# Side-chain substitutions in a minibinder against a bacterial NUDIX protein

Target, a bacterial NUDIX domain-containing protein (possibly a single domain of it): MNQKKLSSGIAILYWDVKNSEYLYLLLKAYQYWDFPKGMVEKNETPLQAAKREVQEETAIEELDFRWGEIYKETGPYRAGKVARYYIAQVNSCDVSLLANPETGKPEHQDYKWFRFGEANSIVSPRVKSVLLWVNSIVSQPQDNS

Starting binder, an 85-residue helical minibinder: SMIEEIASRIKKMAPKQKDMALDALIEHIQSFLIENGFDELLGEVNTSGAKSLAKFLESLEKKIDSDEAKKHLKKAIEILKDGEQ

Computed backbone of the complex, before any changes:
């Protein structure tokens, strides 16, 4: 299938040692919270697009795909558009909402590291399905046997 | 409403900004449908073709049975039609 209508992004997690829980990075624009994502361009894979969009929107470059390169897709939800979300962990909460060169302004007006329950209460039903999926994966006991 | 606010600005947006604004607009429309008891129309949002946004909202407006809810959609439709052809 042609991926012209595929948006690709990453649910980014940070392990909060103090509270022994994962925090979820969400970005806000137009009173709407979502994970960083953007349209896949002609000369890149969906994962390459997800990493590029994360760097462009948050300045995050060091991503740990410790759960594998698994993903969840939502949609189609807007004129055939599908959004794909990978999962990655970061070791720092540093985020910079970089300016879009075309407008001179950031694409998002805010960001926050949310606890699961907080994120679950604020995102739309479509994004909630991604959040629940991610939480089910990262909350599983790590079993090396 | 956020639907009207986004609609009024969308024609002047850069491509990536517009794509994000349309994502948000669809999510606000879905929230609007749920809040007003039109959950059966959520499938229409998810499977709509690549038609103009104004035509999409017109189809939703015709299926909604609340005068107050229609008022907000009609305002957004008027704004979009004024900015589009």
């Amino acid at each position: 299938m042609n991926q012209k209508k595929l948006s690709s992004g990453i649910a980014i997690l940070y392990w909060d040692v103090k509270n022994s829980e994962y925090l979820y990075l969400l970005l806000k624009a137009y009173q709407y919270w979502d994970f960083p994502k953007g349209m896949v361009e002609k000369n890149e894979t969906p994962l390459q697009a997800a990493k590029r969009e994360v760097q462009e929107e948050t300045a995050i470059e060091e991503l740990d795909f410790r759960w594998g390169e698994i993903y969840k897709e939502t949609g189609p939800y807007r004129a055939g558009k599908v959004a794909r979300y990978y999962i990655a962990q970061v070791n720092s909460c540093d985020v910079s909402l970089l300016a879009n060169p075309e407008t001179g302004k950031p694409e998002h007006q805010d960001y926050k590291w949310f606890r699961f329950g907080e994120a679950n209460s604020i995102v739309s039903p479509r994004v909630k399905s991604v959040l629940l999926w991610v939480n089910s994966i990262v909350s599983q006991p790590q079993d090396n046997s | 409403s956020m639907i009207e606010e986004i609609a009024s600005r969308i024609k002047k947006m850069a491509p990536k900004q517009k794509d994000m604004a349309l994502d948000a607009l669809i999510e606000h429309i879905q929230s609007f449908l749920i809040e007003n008891g039109f959950d059966e129309l959520l499938g229409e949002v998810n499977t709509s073709g690549a038609k103009s946004l104004a035509k999409f909202l017109e189809s939703l407006e015709k299926k909604i049975d609340s005068d107050e809810a229609k008022k907000h959609l009609k305002k957004a439709i008027e704004i979009l039609k004024d900015g589009e052809q």

The binder lays helix 2 across a site that mixes aromatic and charged residues. Target Y30 meets binder A21 and A24, along with M2, I6 and M13 from earlier in the chain. Target K37, R78, K81 and R126 form a basic patch facing binder D19, D23 and E27, while target E53, E56 and E57 form an acidic patch facing binder K16. In what follows, target residues are always labeled as such, and all others belong to the binder.

Every structure and binding outcome described here is a computational prediction, and none comes from an experiment. Each design is made from the best one so far, the incumbent, and compared with it.

## Helix 2 and the loop that follows it

The first design combines T47V in the loop after helix 2 with D82E in helix 4, and the pair is predicted to be beneficial. T47 has no lasting contact with the target, whereas V47 hydrogen-bonds through its backbone to target R78. Position 82 makes no stable contact with either side chain. Elsewhere, E44 now lies against target Y77 and bonds to the backbone of target G80, and H28 gains a bond to the backbone of target Q31, although K16 loses its salt bridge to target E56.

Valine favors extended backbone conformations and may help the loop settle alongside the target, but the effects of the two substitutions cannot be separated. Both are carried forward in the new incumbent.

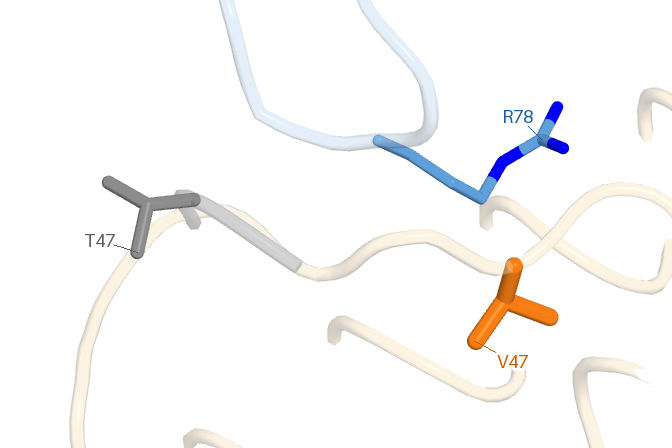
T47V beside target R78, with the old binder overlaid on the new pose, the old side chain in gray, the new one in orange and the target in blue. In every panel, a dashed line is a polar contact in that particular model; the discussion ignores those that don't recur across predictions.

H28E, in helix 2, is predicted to be strongly deleterious. H28 hydrogen-bonds to the backbone of target Y30 and Q31 and rests against the latter. With glutamate there, the binder cannot be placed reliably on the target. Histidine can donate a hydrogen bond to a backbone carbonyl and a charged carboxylate cannot, which may account for the difference.

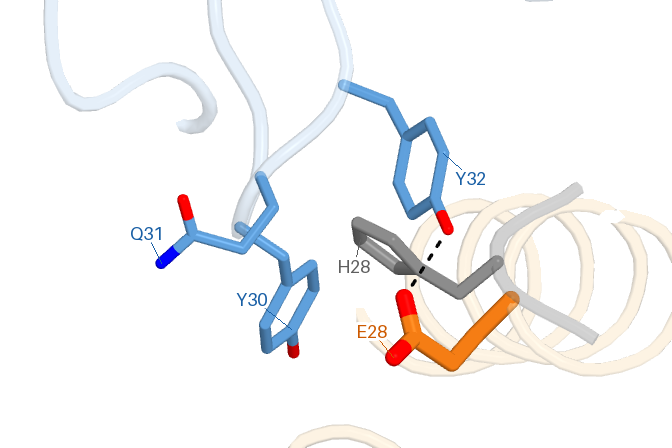
H28E with target Y30, Q31 and Y32.

Pairing I26Q in helix 2 with E44K in the loop is also predicted to be strongly deleterious. Q26 still lies against target R78, as I26 does, and adds a hydrogen bond to the backbone of target Y77. K44, however, gives up the contacts of E44 with target P76, Y77 and G80. V45 loses its backbone bond to target Y77 and its packing against target R78. A lysine may be unwelcome near this basic surface, though either substitution could be what loosens the loop.

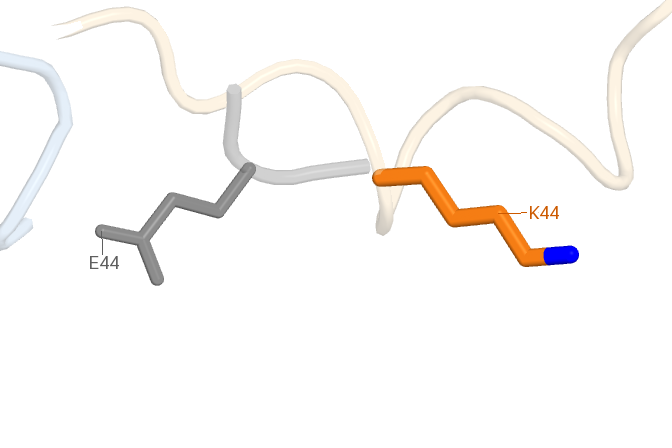
E44K, with the old binder overlaid on the new pose and no target residue near enough to draw.

I26D alone is predicted to be deleterious. Aspartate might seem a natural partner for target R78, but here it only touches the arginine, as isoleucine does, and forms no salt bridge. Meanwhile K16 loses its bridges to target E53 and E57, and D23 its bridge to target K37. Aspartate is a poor helix former with little nonpolar surface, so it may disturb the seating of helix 2.

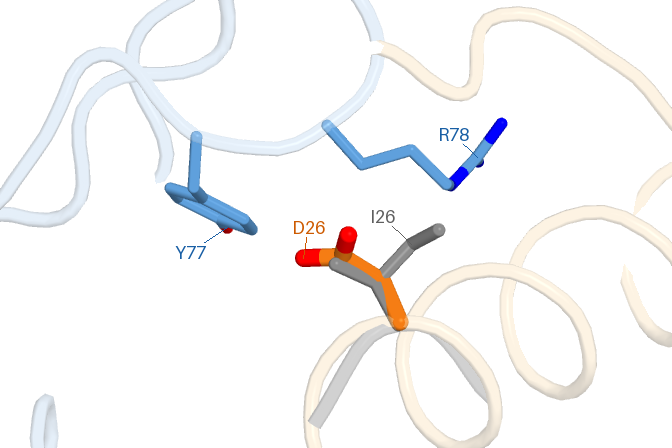
I26D with target Y77 and R78.

## The periphery of the interface

In helix 3, K62E is predicted to be deleterious. Neither lysine nor glutamate makes a persistent contact with the target. Even so, E44 and V45 lose contacts with target Y77, and V45 comes away from target R78. The contacts do not explain how position 62 affects the loop.

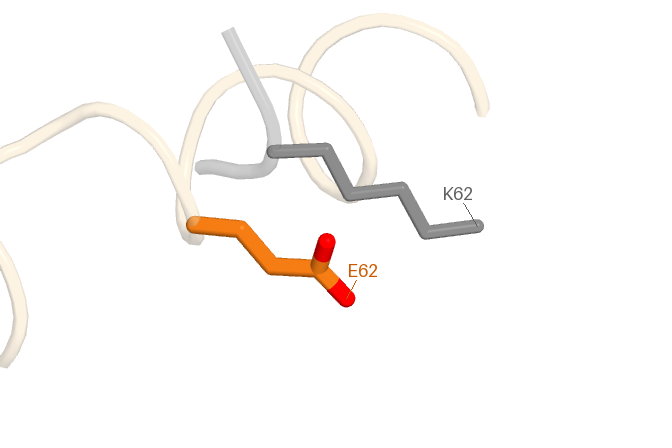
K62E, with the old binder overlaid on the new pose and no target residue within drawing range.

The opposite charge reversal, E35K in helix 2, is predicted to be deleterious as well. This position also stays clear of the target before and after. K16 regains its bridge to target E56, but H28 loses its bond to target Q31, E44 lifts off target P76 and Y77, and D23 comes close to the like-charged target D34. Any effect appears to be indirect, a reminder that a residue without contacts is not necessarily free to change.

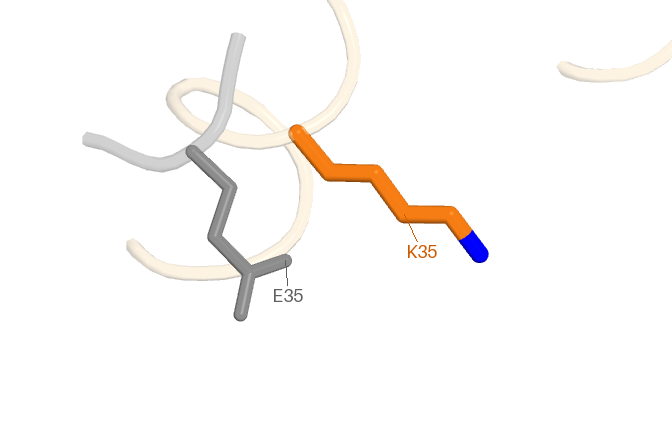
E35K, with no target residue near enough to draw.

## The surfaces around target Y30 and R78

A design carrying I3V in helix 1 together with H28E is predicted to be strongly deleterious. Position 3 has no stable target contact in either form. E28 hydrogen-bonds to target Y32 in place of histidine's bonds to the backbone of target Y30 and Q31, and E44 loses its hold on target P76, Y77 and G80. Since H28E is severely damaging alone, it is the likelier cause.

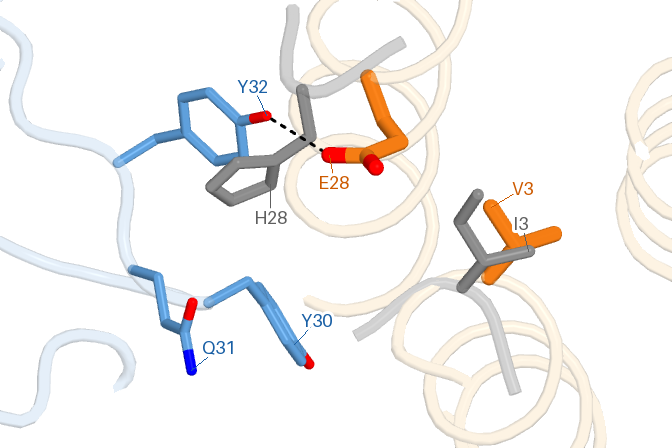
H28E and I3V with target Y30, Q31 and Y32.

Combining I26D with H28E is predicted to be deleterious. D26 stays against target R78, while E28 hydrogen-bonds to target Q31 and Y32 and lies against the tyrosine. The packing of M13 on target Y30 and of A24 on target Y32 disappears. The penalty is smaller than for H28E alone, perhaps because the glutamate finds alternative partners in this pose. The effects of substitutions need not add up.

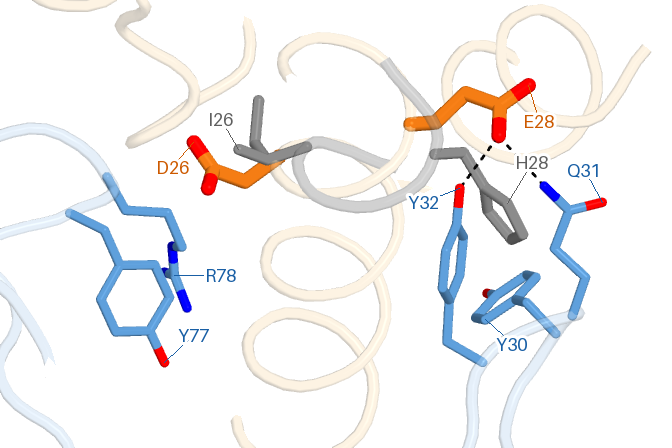
H28E and I26D with target Y30, Q31, Y32, Y77 and R78.

M2Y, near the start of helix 1, is predicted to be strongly deleterious. Methionine touches both target Y30 and Q31, while tyrosine keeps only the glutamine contact. M20 gains a contact with target Y30, but E44 parts from target P76, Y77 and G80. A rigid ring may fit this edge less easily than a flexible nonpolar chain.

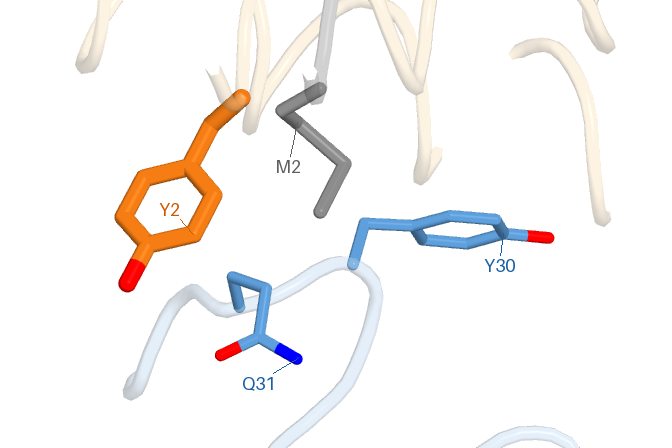
M2Y with target Y30 and Q31.

For A21D in helix 2, the predicted effect is severely deleterious. The methyl group of A21 sits against target Y30, and the aspartate variant yields no dependable binding arrangement. A larger, charged group would probably crowd the ring and have to shed water without a compensating partner.

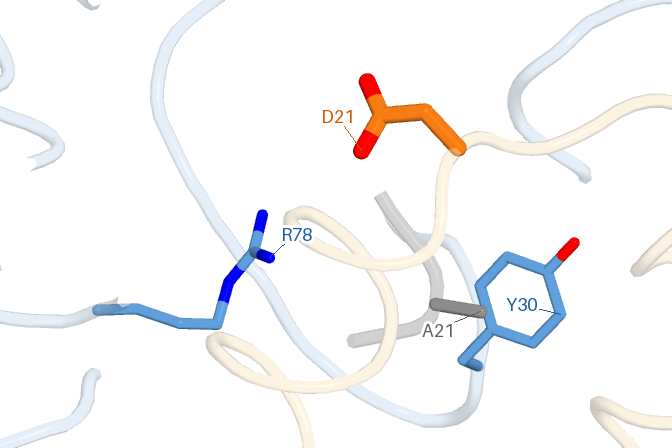
A21D overlaid on the earlier design's pose, with target Y30 and R78.

One residue earlier, M20V is predicted to be strongly deleterious. M20 spans target E107 and H108, whereas valine reaches only the histidine. Although R9 gains a contact with target Y30, H28 loses its bond to target Q31 and E44 its packing against target P76 and Y77. The position seems to need reach, and the branching of valine next to the backbone also suits a helix less well.

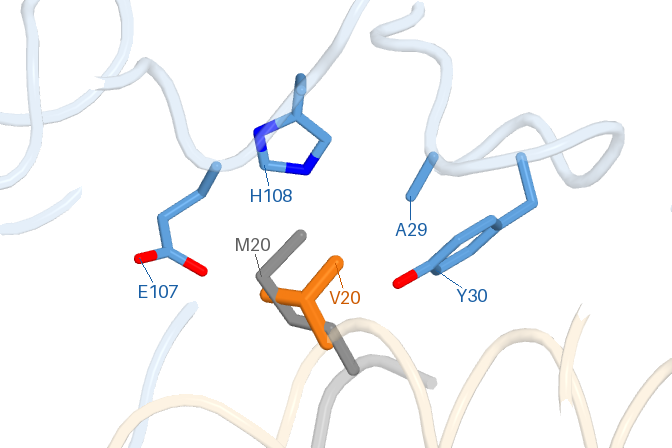
M20V with target A29, Y30, E107 and H108.

Together, I26D and Q30I in helix 2 are predicted to be strongly deleterious. This time D26 does form a salt bridge with target R78, and I30 lies against target Y77, where Q30 has no lasting contact. But the whole binder shifts, separating M2 from target Q31, M13 from target Y30 and K16 from target E57. The result is worse than for I26D alone, suggesting that Q30I adds to the cost in this background. Attractive local contacts can come at the expense of the overall fit.

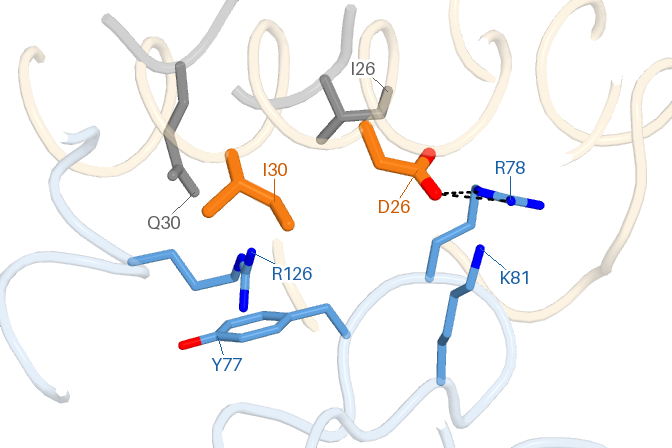
I26D and Q30I with target Y77, R78, K81 and R126.

## The charged patches and their flanks

K16R with D23E preserves both charges in helix 2 and is predicted to be strongly deleterious. K16 bridges to target E53 and E57 and touches target E107, but R16 holds none of them. E23 retains the links of D23 to target K37, Y77 and K81, exchanges target R78 for target R126, and approaches the like-charged target D34. E44 also loses contacts in the loop. Side-chain length and shape appear to matter as well as charge, although neither substitution can be singled out.

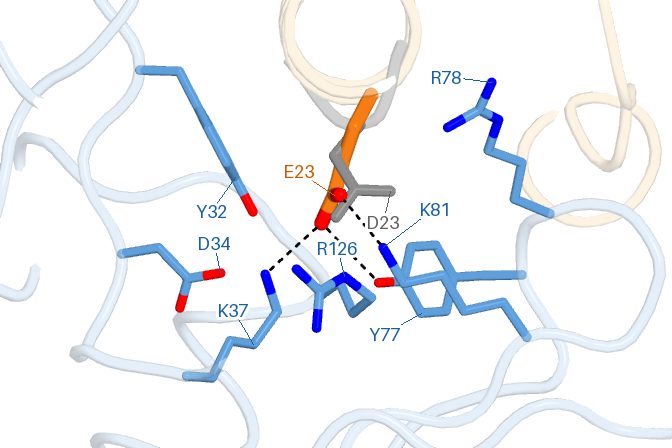
D23E with target Y32, D34, K37, Y77, R78, K81 and R126.

M2Q is predicted to be deleterious. Like tyrosine at this position, glutamine keeps the contact with target Q31 and loses the one with target Y30. Q17 gains a hydrogen bond to target Y30, while V45 leaves target R78. Glutamine resembles methionine in size and flexibility, which may be why it costs less than tyrosine, but its polar tip is probably a poorer match for an aromatic ring.

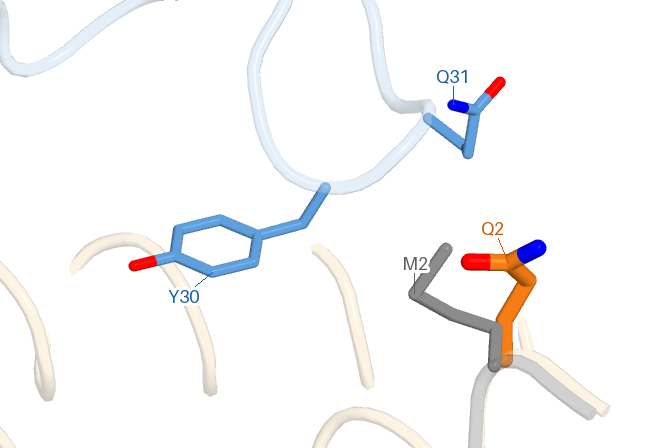
M2Q with target Y30 and Q31.

Introducing two tyrosines, H28Y and V45Y, is predicted to be severely deleterious. In the incumbent, H28 bonds to the backbone of target Y30 and Q31, while V45 pairs backbone to backbone with target Y77 and A79 and leans on target R78. No trustworthy complex emerges for the variant. Both positions lie close to the target's main chain, where a larger ring may not fit, and either could be responsible.

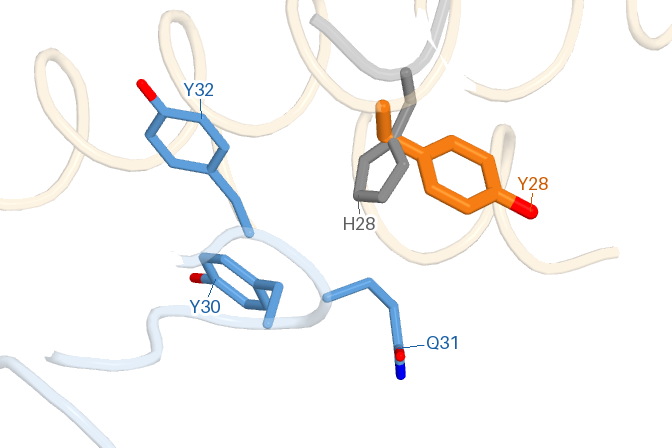
H28Y with target Y30, Q31 and Y32.

In helix 1, R9W is predicted to be strongly deleterious. R9 only grazes target Y30, whereas tryptophan lies against both target Y30 and Q31. That gain comes with the loss of the salt bridges from K16 to target E53 and E57 and from D23 to target K37. The bulky indole may nudge helix 2 away from its charged partners.

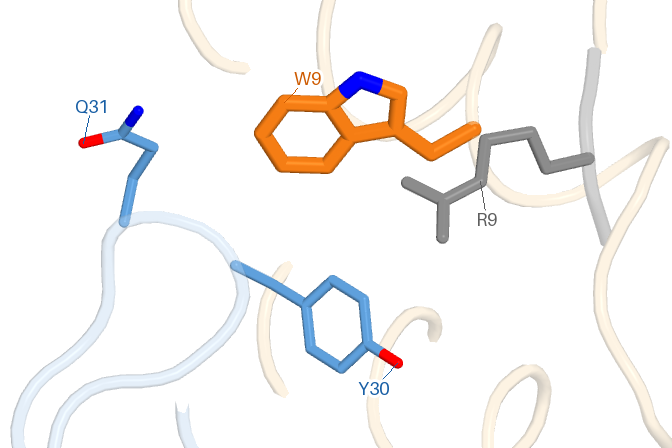
R9W with target Y30 and Q31.

The charge reversal E27K in helix 2 is predicted to be severely deleterious. E27 forms a salt bridge with target R126, hydrogen-bonds to target S124 and rests against target Y32. With lysine, the placement of the binder becomes uncertain. The likely reason is that attraction to the arginine turns into repulsion, and a hydrogen-bond acceptor is removed at the same time.

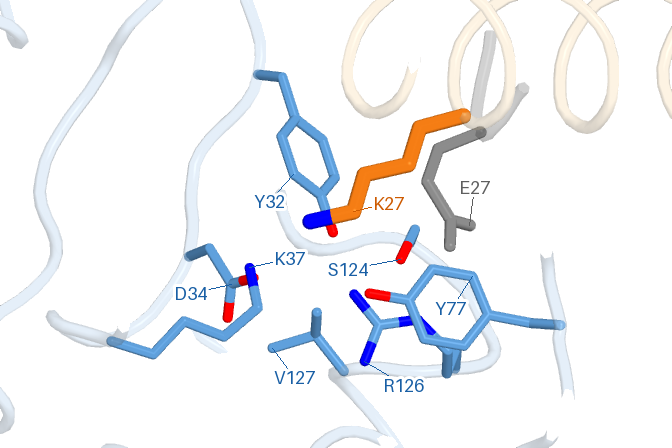
E27K overlaid on the earlier design's pose, with target Y32, D34, K37, Y77, S124, R126 and V127.

N46D, in the loop, is predicted to be beneficial. Asparagine and aspartate alike only brush target A79, and the contact changes occur elsewhere. Q17 hydrogen-bonds to target Y30, and both Q17 and M20 settle against that residue. M2 and H28 stop packing against target Q31, and H28 loses its bond to the backbone of target Y30 while keeping the one to target Q31.

Extra negative charge near the basic patch may help, or aspartate may steady the loop, but the local contacts do not establish a cause. This design becomes the incumbent, adding N46D to T47V and D82E.

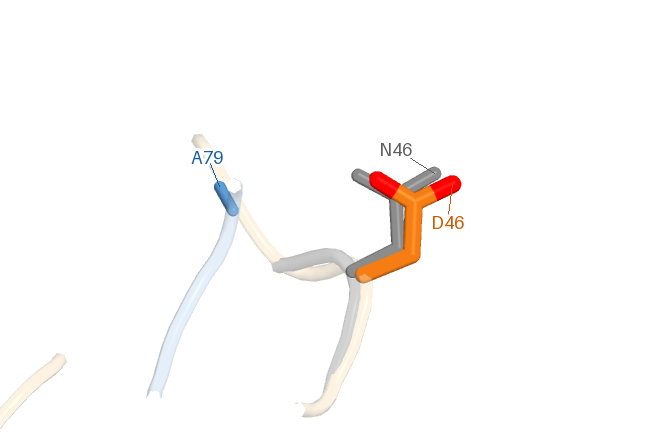
N46D with target A79.

Made on this incumbent, L22Q with D23E is predicted to be strongly deleterious. L22 lies against target R78, and D23 bridges to target K37, R78 and K81 while hydrogen-bonding to target Y77. The variant has no reliable docked position. Both designs containing D23E fare badly, which suggests that this network prefers the shorter acid. That substitution is never tested alone, however, and making position 22 polar may also contribute.

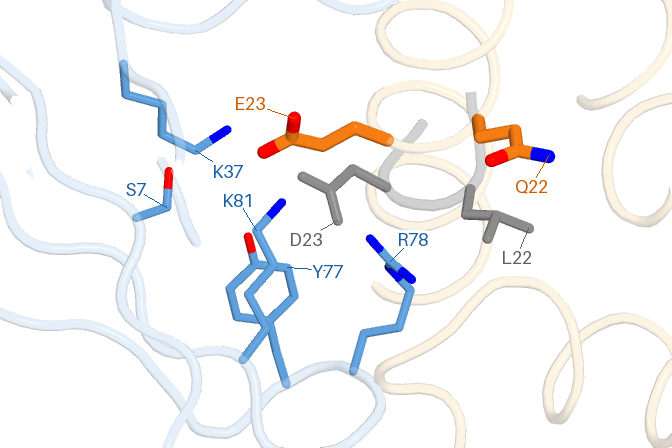
D23E and L22Q overlaid on the earlier design's pose, with target S7, K37, Y77, R78 and K81.

## The interface as a whole

The best design carries N46D, T47V and D82E. It is predicted to be a large improvement on the start, and its interface is modelled with confidence.

Final binder: SMIEEIASRIKKMAPKQKDMALDALIEHIQSFLIENGFDELLGEVDVSGAKSLAKFLESLEKKIDSDEAKKHLKKAIEILKEGEQ

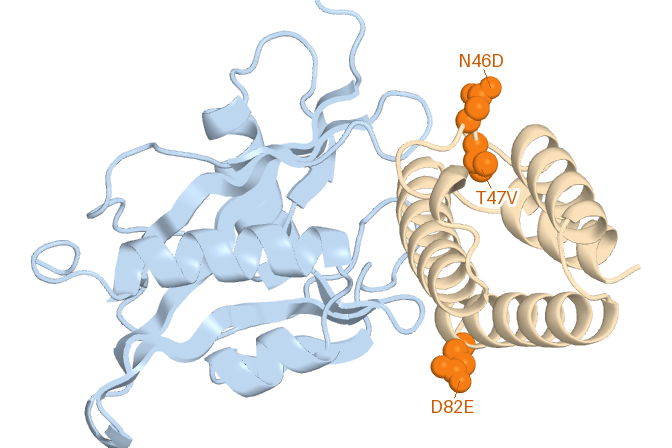
The final complex, with the target in pale blue, the binder in pale orange and the side chains changed by N46D, T47V and D82E as orange spheres.

The predictions favor a binder whose helix 2 matches the target's charges in both sign and reach. D19 and D23 serve the basic cluster around target R78 and K81, E27 pairs with target R126, and K16 meets target E53 and E57. Between these charges, the preferred residues are a small A21 against target Y30, a long, flexible M20 reaching target E107 and H108, and nonpolar L22 and I26 beside target R78. A24 lies against target Y30 and Y32, and histidine is favored at position 28, where it bonds to the backbone of target Q31.

The loop supplies a second binding surface along target residues 76 to 80, largely through backbone hydrogen bonds. Its favored form has acids at positions 44 and 46 and valines at 45 and 47. Helix 4 also takes part in the final model: I79 and L80 touch target Y30, K75 and E82 hydrogen-bond to target Q31, and the backbone of E84 bonds to target K105.

The predictions disfavor acids at positions 21, 26 and 28, lysine at 27, valine at 20, and bulky aromatics at 2 and 9. Methionine is the best residue tried at position 2, even though it has no lasting contact in the final model. Charge reversals at 35 and 62 carry a cost despite lying outside the contact surface. Throughout, a new local contact seldom makes up for disturbing the salt bridges of helix 2 or the fit of the loop.